Researcher: Which surface of the target does the binder cover? The target is a DUF5626 domain-containing protein from Lentilactobacillus hilgardii, possibly just one domain of it, and the binder is a nanobody.

Target sequence: MMNKSALILTASLILGFGMGTTTTSSQAASWHKGTPAALKGVWRTHRDKIATKTYEYYILKIKGTKIHDISVESHQGSITEDVGPMYVHNVHYRYRGNHTYQIKAKNDIGNTAMQLRIRWINRYKIRTYMNNGNHWVGGNYYR

Starting nanobody: DVQLVESGGGLVQPGGSLRLSCAASESISSVSAMAWYRQGPGEQRELVAVIAGRLFMVYADSVKGRFTISRDNAKNMVYLLMSNLRPEDTAVYYCNRYNGEPWGQGTQVTVSS

Folding the sequences together gives this model.
Amino acid sequence: MMNKSALILTASLILGFGMGTTTTSSQAASWHKGTPAALKGVWRTHRDKIATKTYEYYILKIKGTKIHDISVESHQGSITEDVGPMYVHNVHYRYRGNHTYQIKAKNDIGNTAMQLRIRWINRYKIRTYMNNGNHWVGGNYYR
Amino acid sequence: DVQLVESGGGLVQPGGSLRLSCAASESISSVSAMAWYRQGPGEQRELVAVIAGRLFMVYADSVKGRFTISRDNAKNMVYLLMSNLRPEDTAVYYCNRYNGEPWGQGTQVTVSS
């Protein structure tokens, strides 16, 4: 019983030998490094009043391979912006259909995994979805 | 520094649920990262969960899927909703700014059969 080594030699080409045969099915396994081009930019929520003369809103910066989630508070016209340990690294995304991207990354805090989904609504509006335990919670961001 | 008071702990059966609360003595800036920690008998204090911004929530692997951190900046509150509790979740739970000091007295959670 002889198996030709040539049949097995295409193991890496069989991953790609799906060149004709299997490469078309790799969409589900394909994660792209970085952030989606359509989502890159600086996005802001509408502001909310949280106390007398006090408002809050959020900024989501999506650049290259980084996502930065910033909280902003305004009290009597003074603004504070937090850029603390909200950085992530090892950002990857994949398209999920219906203008929705799934994003995975590792948090600089404890190097733990995180995931979120972002739906592109139009070039001025996105909607985010965060898994908060057993369900997804959404938020609208604008530019 | 902000004074933080934890509450909501107690004795609960395995599989049960509790909601811990953390009340701040003054406005918790919505720009600060807030966290829950816990310390079991004879153990080091460990990070349980962090919340910063709107989207940024991190959980220790041992509690992922069972615990949920949240905050209500209008009320100066941070919460930890704990579900499907296990005996190994028994600890004193502390709220603080992420990497903050000093520590409050905490709230005891005991999960026993």

Modeller: It covers a surface built mostly of strands, with some adjoining loops. The target offers acidic residues there, including D69, E73 and D82, alongside hydrophobic ones such as L60, M86, V88 and I109. The nanobody meets them mainly through CDR1 and CDR2. Numbering is sequential along each chain, with no antibody scheme. All structures and binding effects here are computed predictions, not measurements. Each design is compared with the template, meaning the best design so far.

Researcher: Does L55->M, in CDR2, damage binding to the target?

Modeller: It doesn't; predicted binding is stable. The binder's L55 rests against target L60, D69 and T128, with a backbone hydrogen bond to D69. Methionine keeps all of this and also reaches L116, M130 and Y141. Either hydrophobic side chain seems to suit the site, and the extra reach brings no clear benefit, so the template keeps leucine.

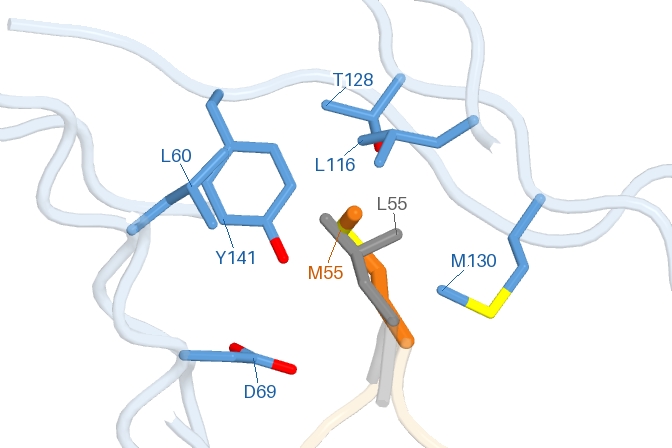
L55->M near target L60, D69, L116, T128, M130 and Y141, with the old side chain gray, the new one orange and target residues blue. The close-ups each come from a single predicted structure, whose polar contacts are dashed; only those that persist from model to model count as bonds in the text.

Researcher: Is the R54->I variant, also in CDR2, likely to gain or lose affinity?

Modeller: Likely to lose it. The binder's R54 lies against target Y58 while its backbone hydrogen-bonds to D69. Isoleucine yields no reliable pose, so its contacts are unknown. Replacing a long, positive side chain with a branched, nonpolar one may be unfavorable so close to an aspartate.

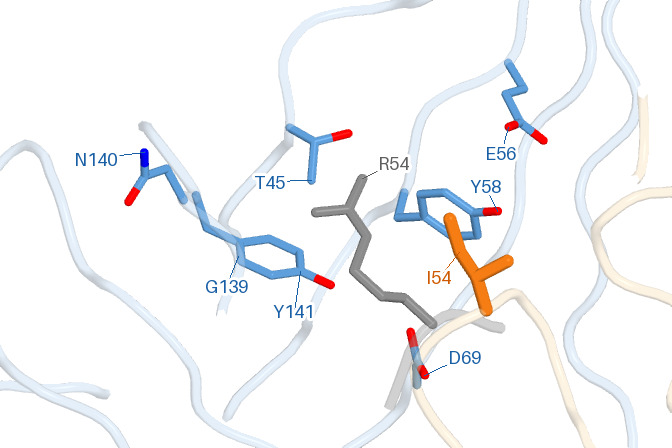
R54->I laid onto the template's pose, near target T45, Y58, D69 and Y141.

Researcher: Is binding worse or better with R54->V?

Modeller: Worse, in the prediction, and again the binder cannot be placed with confidence. Valine is shorter still and, like isoleucine, branches next to the backbone. It probably cannot reproduce the way arginine lies along target Y58.

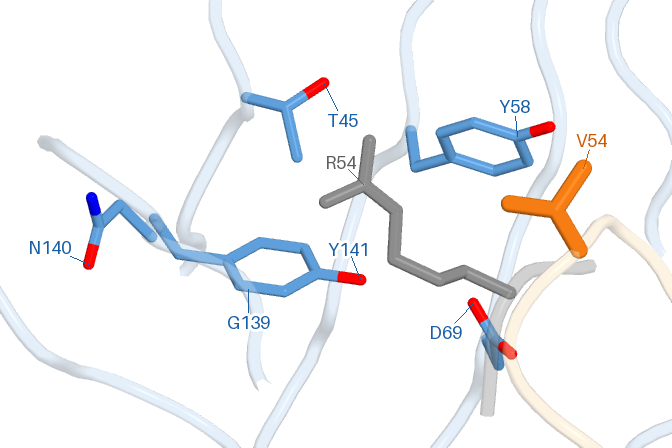
R54->V laid onto the template's pose, near target T45, Y58, D69 and Y141.

Researcher: Assess whether R54->N damages binding.

Modeller: It does; predicted binding suffers, and the pose is uncertain. Asparagine is polar but short and neutral, so polarity alone apparently cannot replace arginine beside target Y58 and D69. Length, charge or both may matter. The template keeps R54.

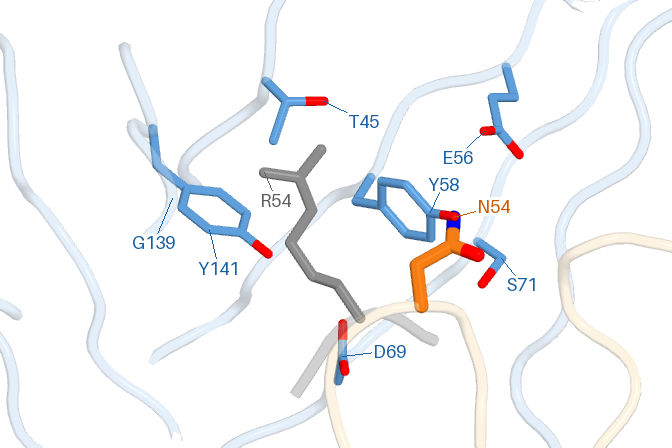
R54->N laid onto the template's pose, near target E56, Y58, D69 and S71.

Researcher: Would Y98->L, in CDR3, gain or lose affinity?

Modeller: It is likely to gain. The binder's Y98 sits against target P85 and I109, whereas leucine only grazes I109. Elsewhere, binder V58 trades target T112 for I109, binder V50 leaves I109, and framework T68 gains a hydrogen bond to target N134. The smaller side chain may let the nanobody settle differently, though the contacts give no clear explanation. L98 enters the template.

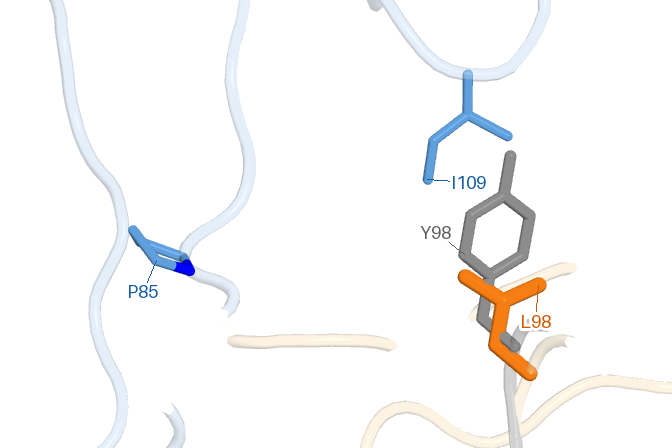
Y98->L beside target P85 and I109.

Researcher: Is binding worse or better with V58->S, in CDR2?

Modeller: Much worse, by prediction, with no dependable pose. The template's V58 nestles against target N107 and I109. Serine is smaller and polar, so it probably leaves that patch poorly covered and puts a hydroxyl where a nonpolar surface fits better. Valine stays.

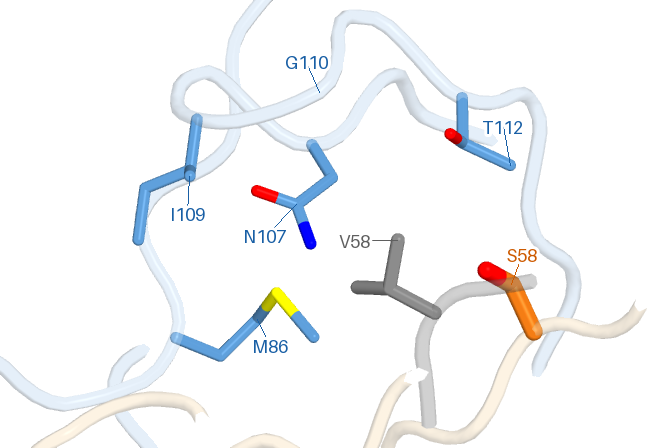
V58->S near target M86, N107, I109 and T112.

Researcher: Does R54->K damage binding?

Modeller: It doesn't; predicted binding improves greatly. Lysine retains arginine's contact with target Y58 and the backbone hydrogen bond to D69, and adds T45 and Y141. Binder V31, V50 and F56 pick up target T80, M86 and Y87 respectively, although the bond from binder T68 to N134 disappears. Lysine preserves the positive charge and most of the length, and its slimmer tip may fit better among the tyrosines. K54 joins L98 in the template.

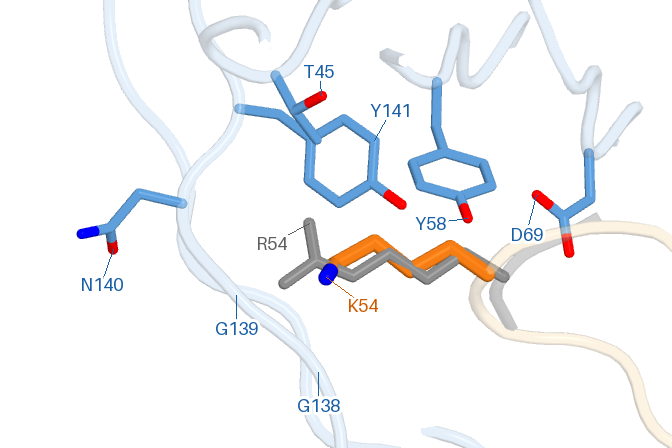
R54->K among target T45, Y58, D69 and Y141.

Researcher: Is the G53->Q variant, in CDR2, likely to gain or lose affinity?

Modeller: Likely to lose a great deal. The binder's G53 only brushes target Y58, D69 and S71, yet glutamine leaves the complex without a trustworthy pose. Light contact need not mean spare room: a side chain could crowd the target, or the loop may need a backbone shape that glycine adopts most easily.

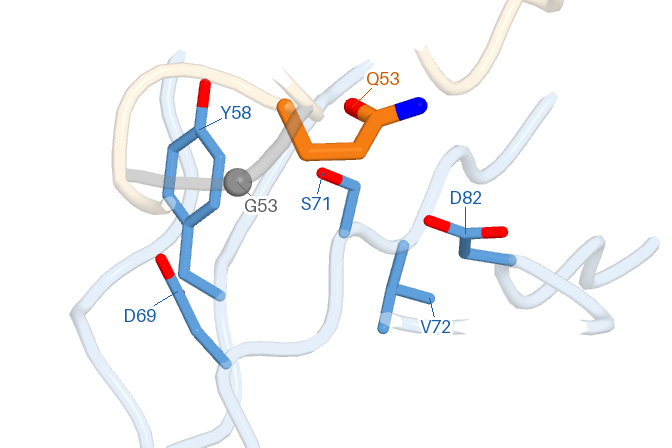
G53->Q laid onto the template's pose, near target Y58, D69, S71 and D82.

Researcher: Is binding worse or better with V50->M, at the start of CDR2?

Modeller: Far worse, as modelled. The binder's V50 touches target M86, and methionine touches both M86 and I109. However, binder K54 loses target T45, F56 loses Y87, and the backbone hydrogen bond to target S71 passes from binder A52 to G53. The longer side chain may nudge the loop out of its preferred seat, which its added contacts do not repay. The template keeps valine.

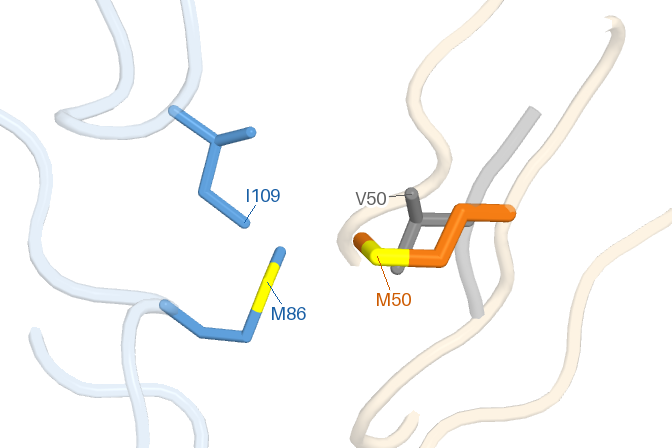
V50->M beside target M86 and I109.

Researcher: Assess whether G53->R damages binding.

Modeller: It does; predicted binding suffers badly, and no convincing pose emerges. A positive charge might seem attractive where glycine skims target D69, but arginine fares poorly just as glutamine does. That points toward limited space or backbone shape as the obstacle.

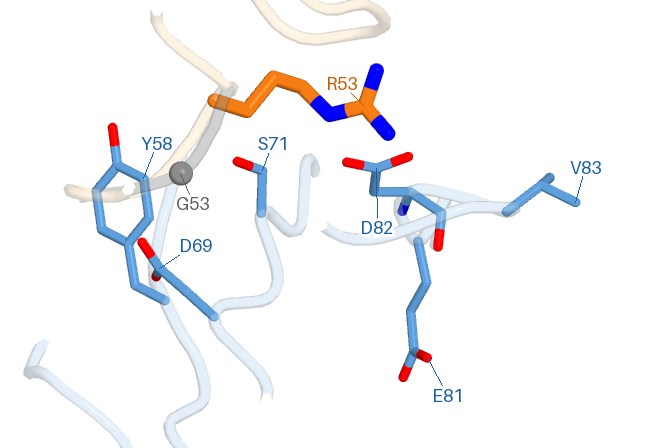
G53->R laid onto the template's pose, near target Y58, D69, S71, E81 and D82.

Researcher: Would V31->A, in CDR1, gain or lose affinity?

Modeller: It would likely lose affinity. The binder's V31 fits against target S71, V72, T80, E81 and D82, of which alanine retains only E81. Binder F56 also loses target Y87, while L55 gains L116 and T68 gains H135. Valine's methyl groups appear to fill a space that alanine leaves open, so V31 stays.

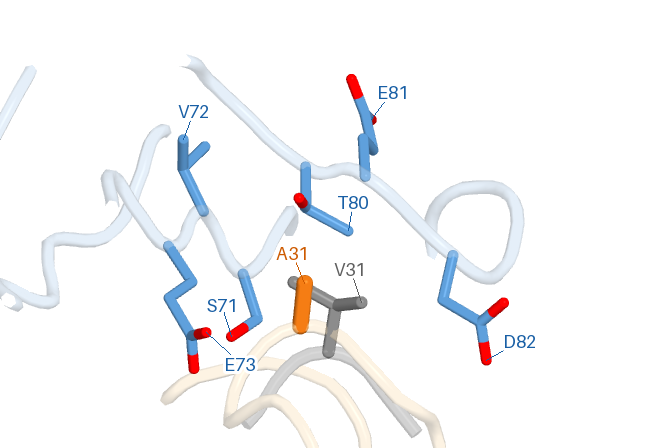
V31->A near target S71, V72, T80, E81 and D82.

Researcher: Is binding worse or better with K54->H?

Modeller: Much worse in the prediction, which cannot settle on a pose. The template's K54 extends along target T45, Y58 and Y141. Histidine is a shorter, rigid ring and mostly neutral at physiological pH. Together with isoleucine, valine and asparagine, it suggests this site prefers a long, flexible, positive side chain.

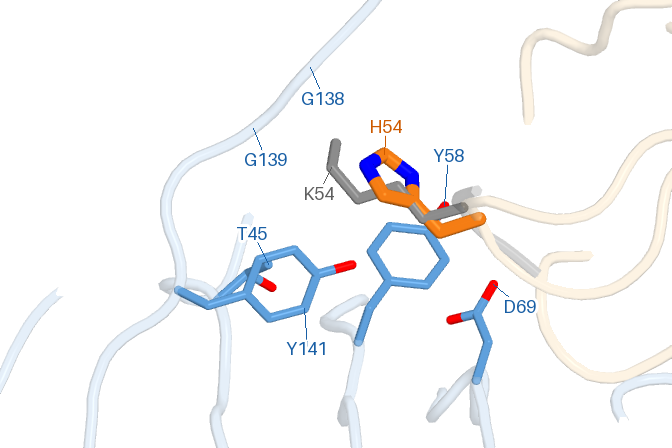
K54->H near target T45, Y58, D69 and Y141.

Researcher: Does S30->G, in CDR1, damage binding?

Modeller: It does; predicted binding falls sharply. The binder's S30 hydrogen-bonds to target E73 through both backbone and side chain. With glycine the pose shifts, the backbone bonds instead to that of target D82, and binder V31 loses V72, T80 and D82. Removing the hydroxyl and loosening the loop probably costs CDR1 its hold on E73. The mutation is dropped.

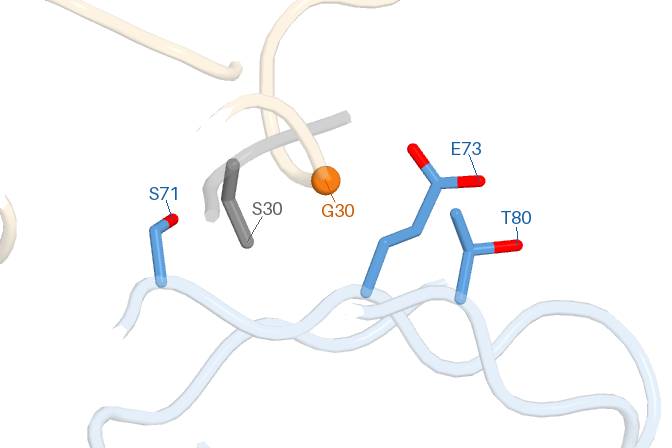
S30->G, with the old binder laid onto the new pose, near target S71, E73 and T80.

Researcher: Is the S30->R variant likely to gain or lose affinity?

Modeller: Likely to gain. Arginine replaces serine's hydrogen bonds to target E73 with a salt bridge and also leans on target I50. Elsewhere, binder V50 regains target I109 and K54 adds G138. Arginine plausibly suits both neighbors, offering a charged tip to the glutamate and a nonpolar stem to the isoleucine. R30 joins K54 and L98 in the template.

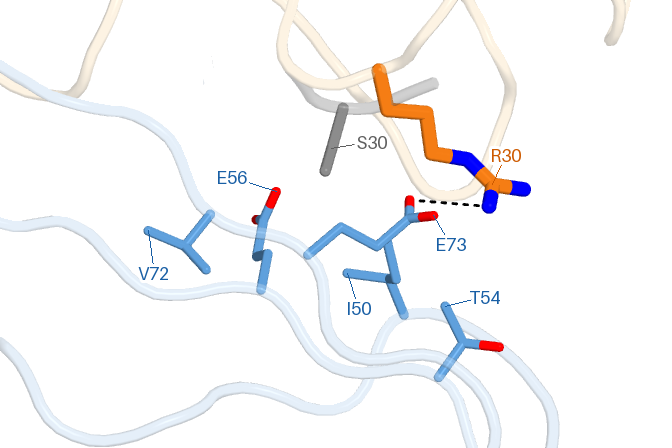
S30->R near target I50, T54, E56 and E73.

Researcher: Is binding worse or better with F56->L, in CDR2?

Modeller: Predicted to be far worse, with the pose in doubt. The binder's F56 sits among target I67, D69, M86, Y87, V88, M114 and M130, and its backbone hydrogen-bonds to D69. Leucine is hydrophobic too, but probably lacks the size and flat shape to fill this largely nonpolar pocket. Phenylalanine stays.

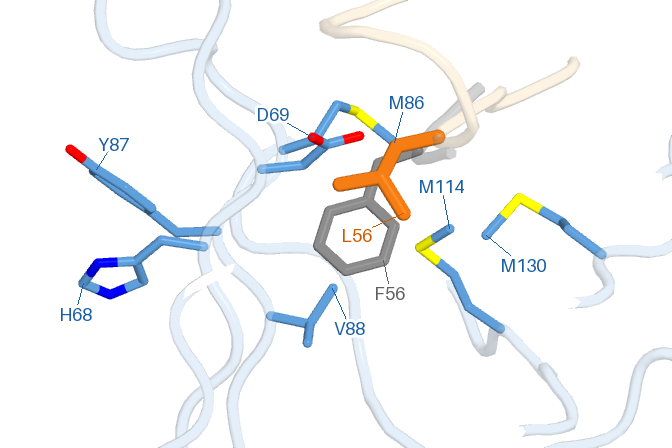
F56->L near target D69, M86, Y87, V88, M114 and M130.

Researcher: Assess whether G53->L damages binding.

Modeller: It does; the predicted loss is large, and the binder has no reliable placement. Polar, charged and now hydrophobic side chains all fare badly where glycine passes target Y58, D69 and S71. All are sizeable, so crowding and backbone strain both remain possible causes.

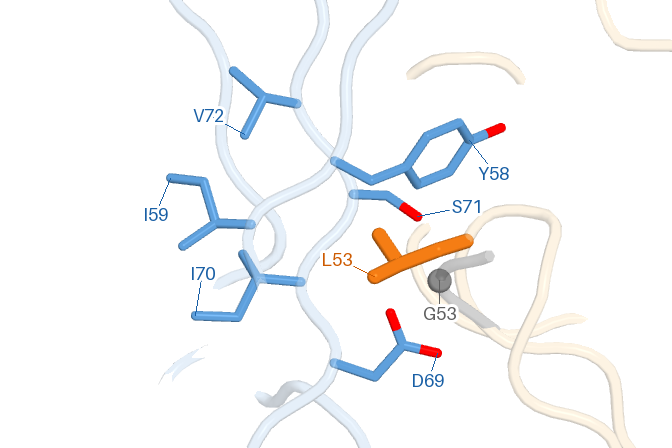
G53->L laid onto the template's pose, near target Y58, D69, I70 and S71.

Researcher: Would R30->D gain or lose affinity?

Modeller: It would likely lose heavily, and its pose is unresolved. Aspartate cannot form the salt bridge that the binder's R30 makes with target E73, and probably repels that glutamate while falling short of I50. Serine, glycine, arginine and aspartate together suggest that this position needs a side chain able to partner E73. The template keeps R30.

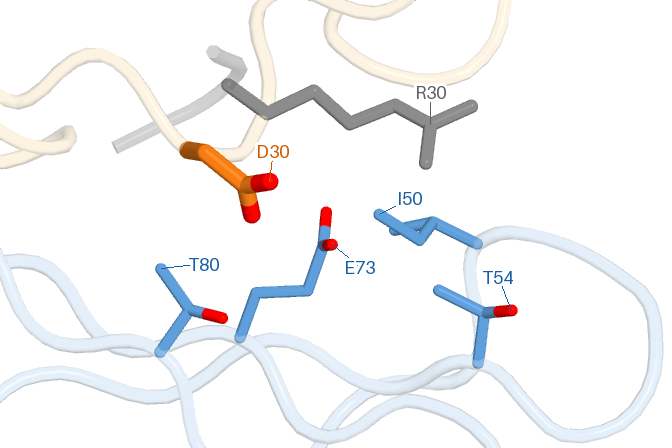
R30->D laid onto the template's pose, near target I50, T54, E73 and T80.

Researcher: Which design is best overall?

Modeller: The one combining S30->R, R54->K and Y98->L. It is predicted to bind far better than the starting nanobody, and its modelled interface is confident.

Its sequence is: DVQLVESGGGLVQPGGSLRLSCAASESISRVSAMAWYRQGPGEQRELVAVIAGKLFMVYADSVKGRFTISRDNAKNMVYLLMSNLRPEDTAVYYCNRLNGEPWGQGTQVTVSS

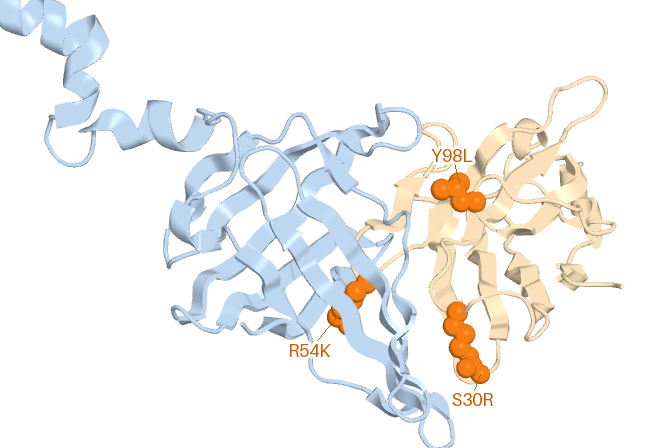
The whole final complex, with the target pale blue, the binder pale orange and the side chains that differ from the start as orange spheres.

Researcher: What does this target want from a binder?

Modeller: The predictions favor an interface carried by CDR2, where the backbone of binder positions 54 to 56 hydrogen-bonds to target D69. They prefer a long, positive side chain at 54, lysine above arginine, along target Y58 and Y141. Position 55 accepts leucine or methionine near target L60, and 56 favors phenylalanine in the pocket around M86, V88 and M114. Glycine is preferred at 53, with compact, nonpolar valines at 50 and 58.

In CDR1, they favor arginine at 30 to pair with target E73, and valine at 31 to fill the space by V72 and E81. In CDR3, leucine is preferred to tyrosine at 98, for reasons that remain unclear.

They argue against bulk at binder position 53, methionine at 50, short or neutral residues at 54, glycine or a negative charge at 30, and smaller side chains at 31, 56 or 58. Matching shape and charge appears to matter more than simply touching more of the target.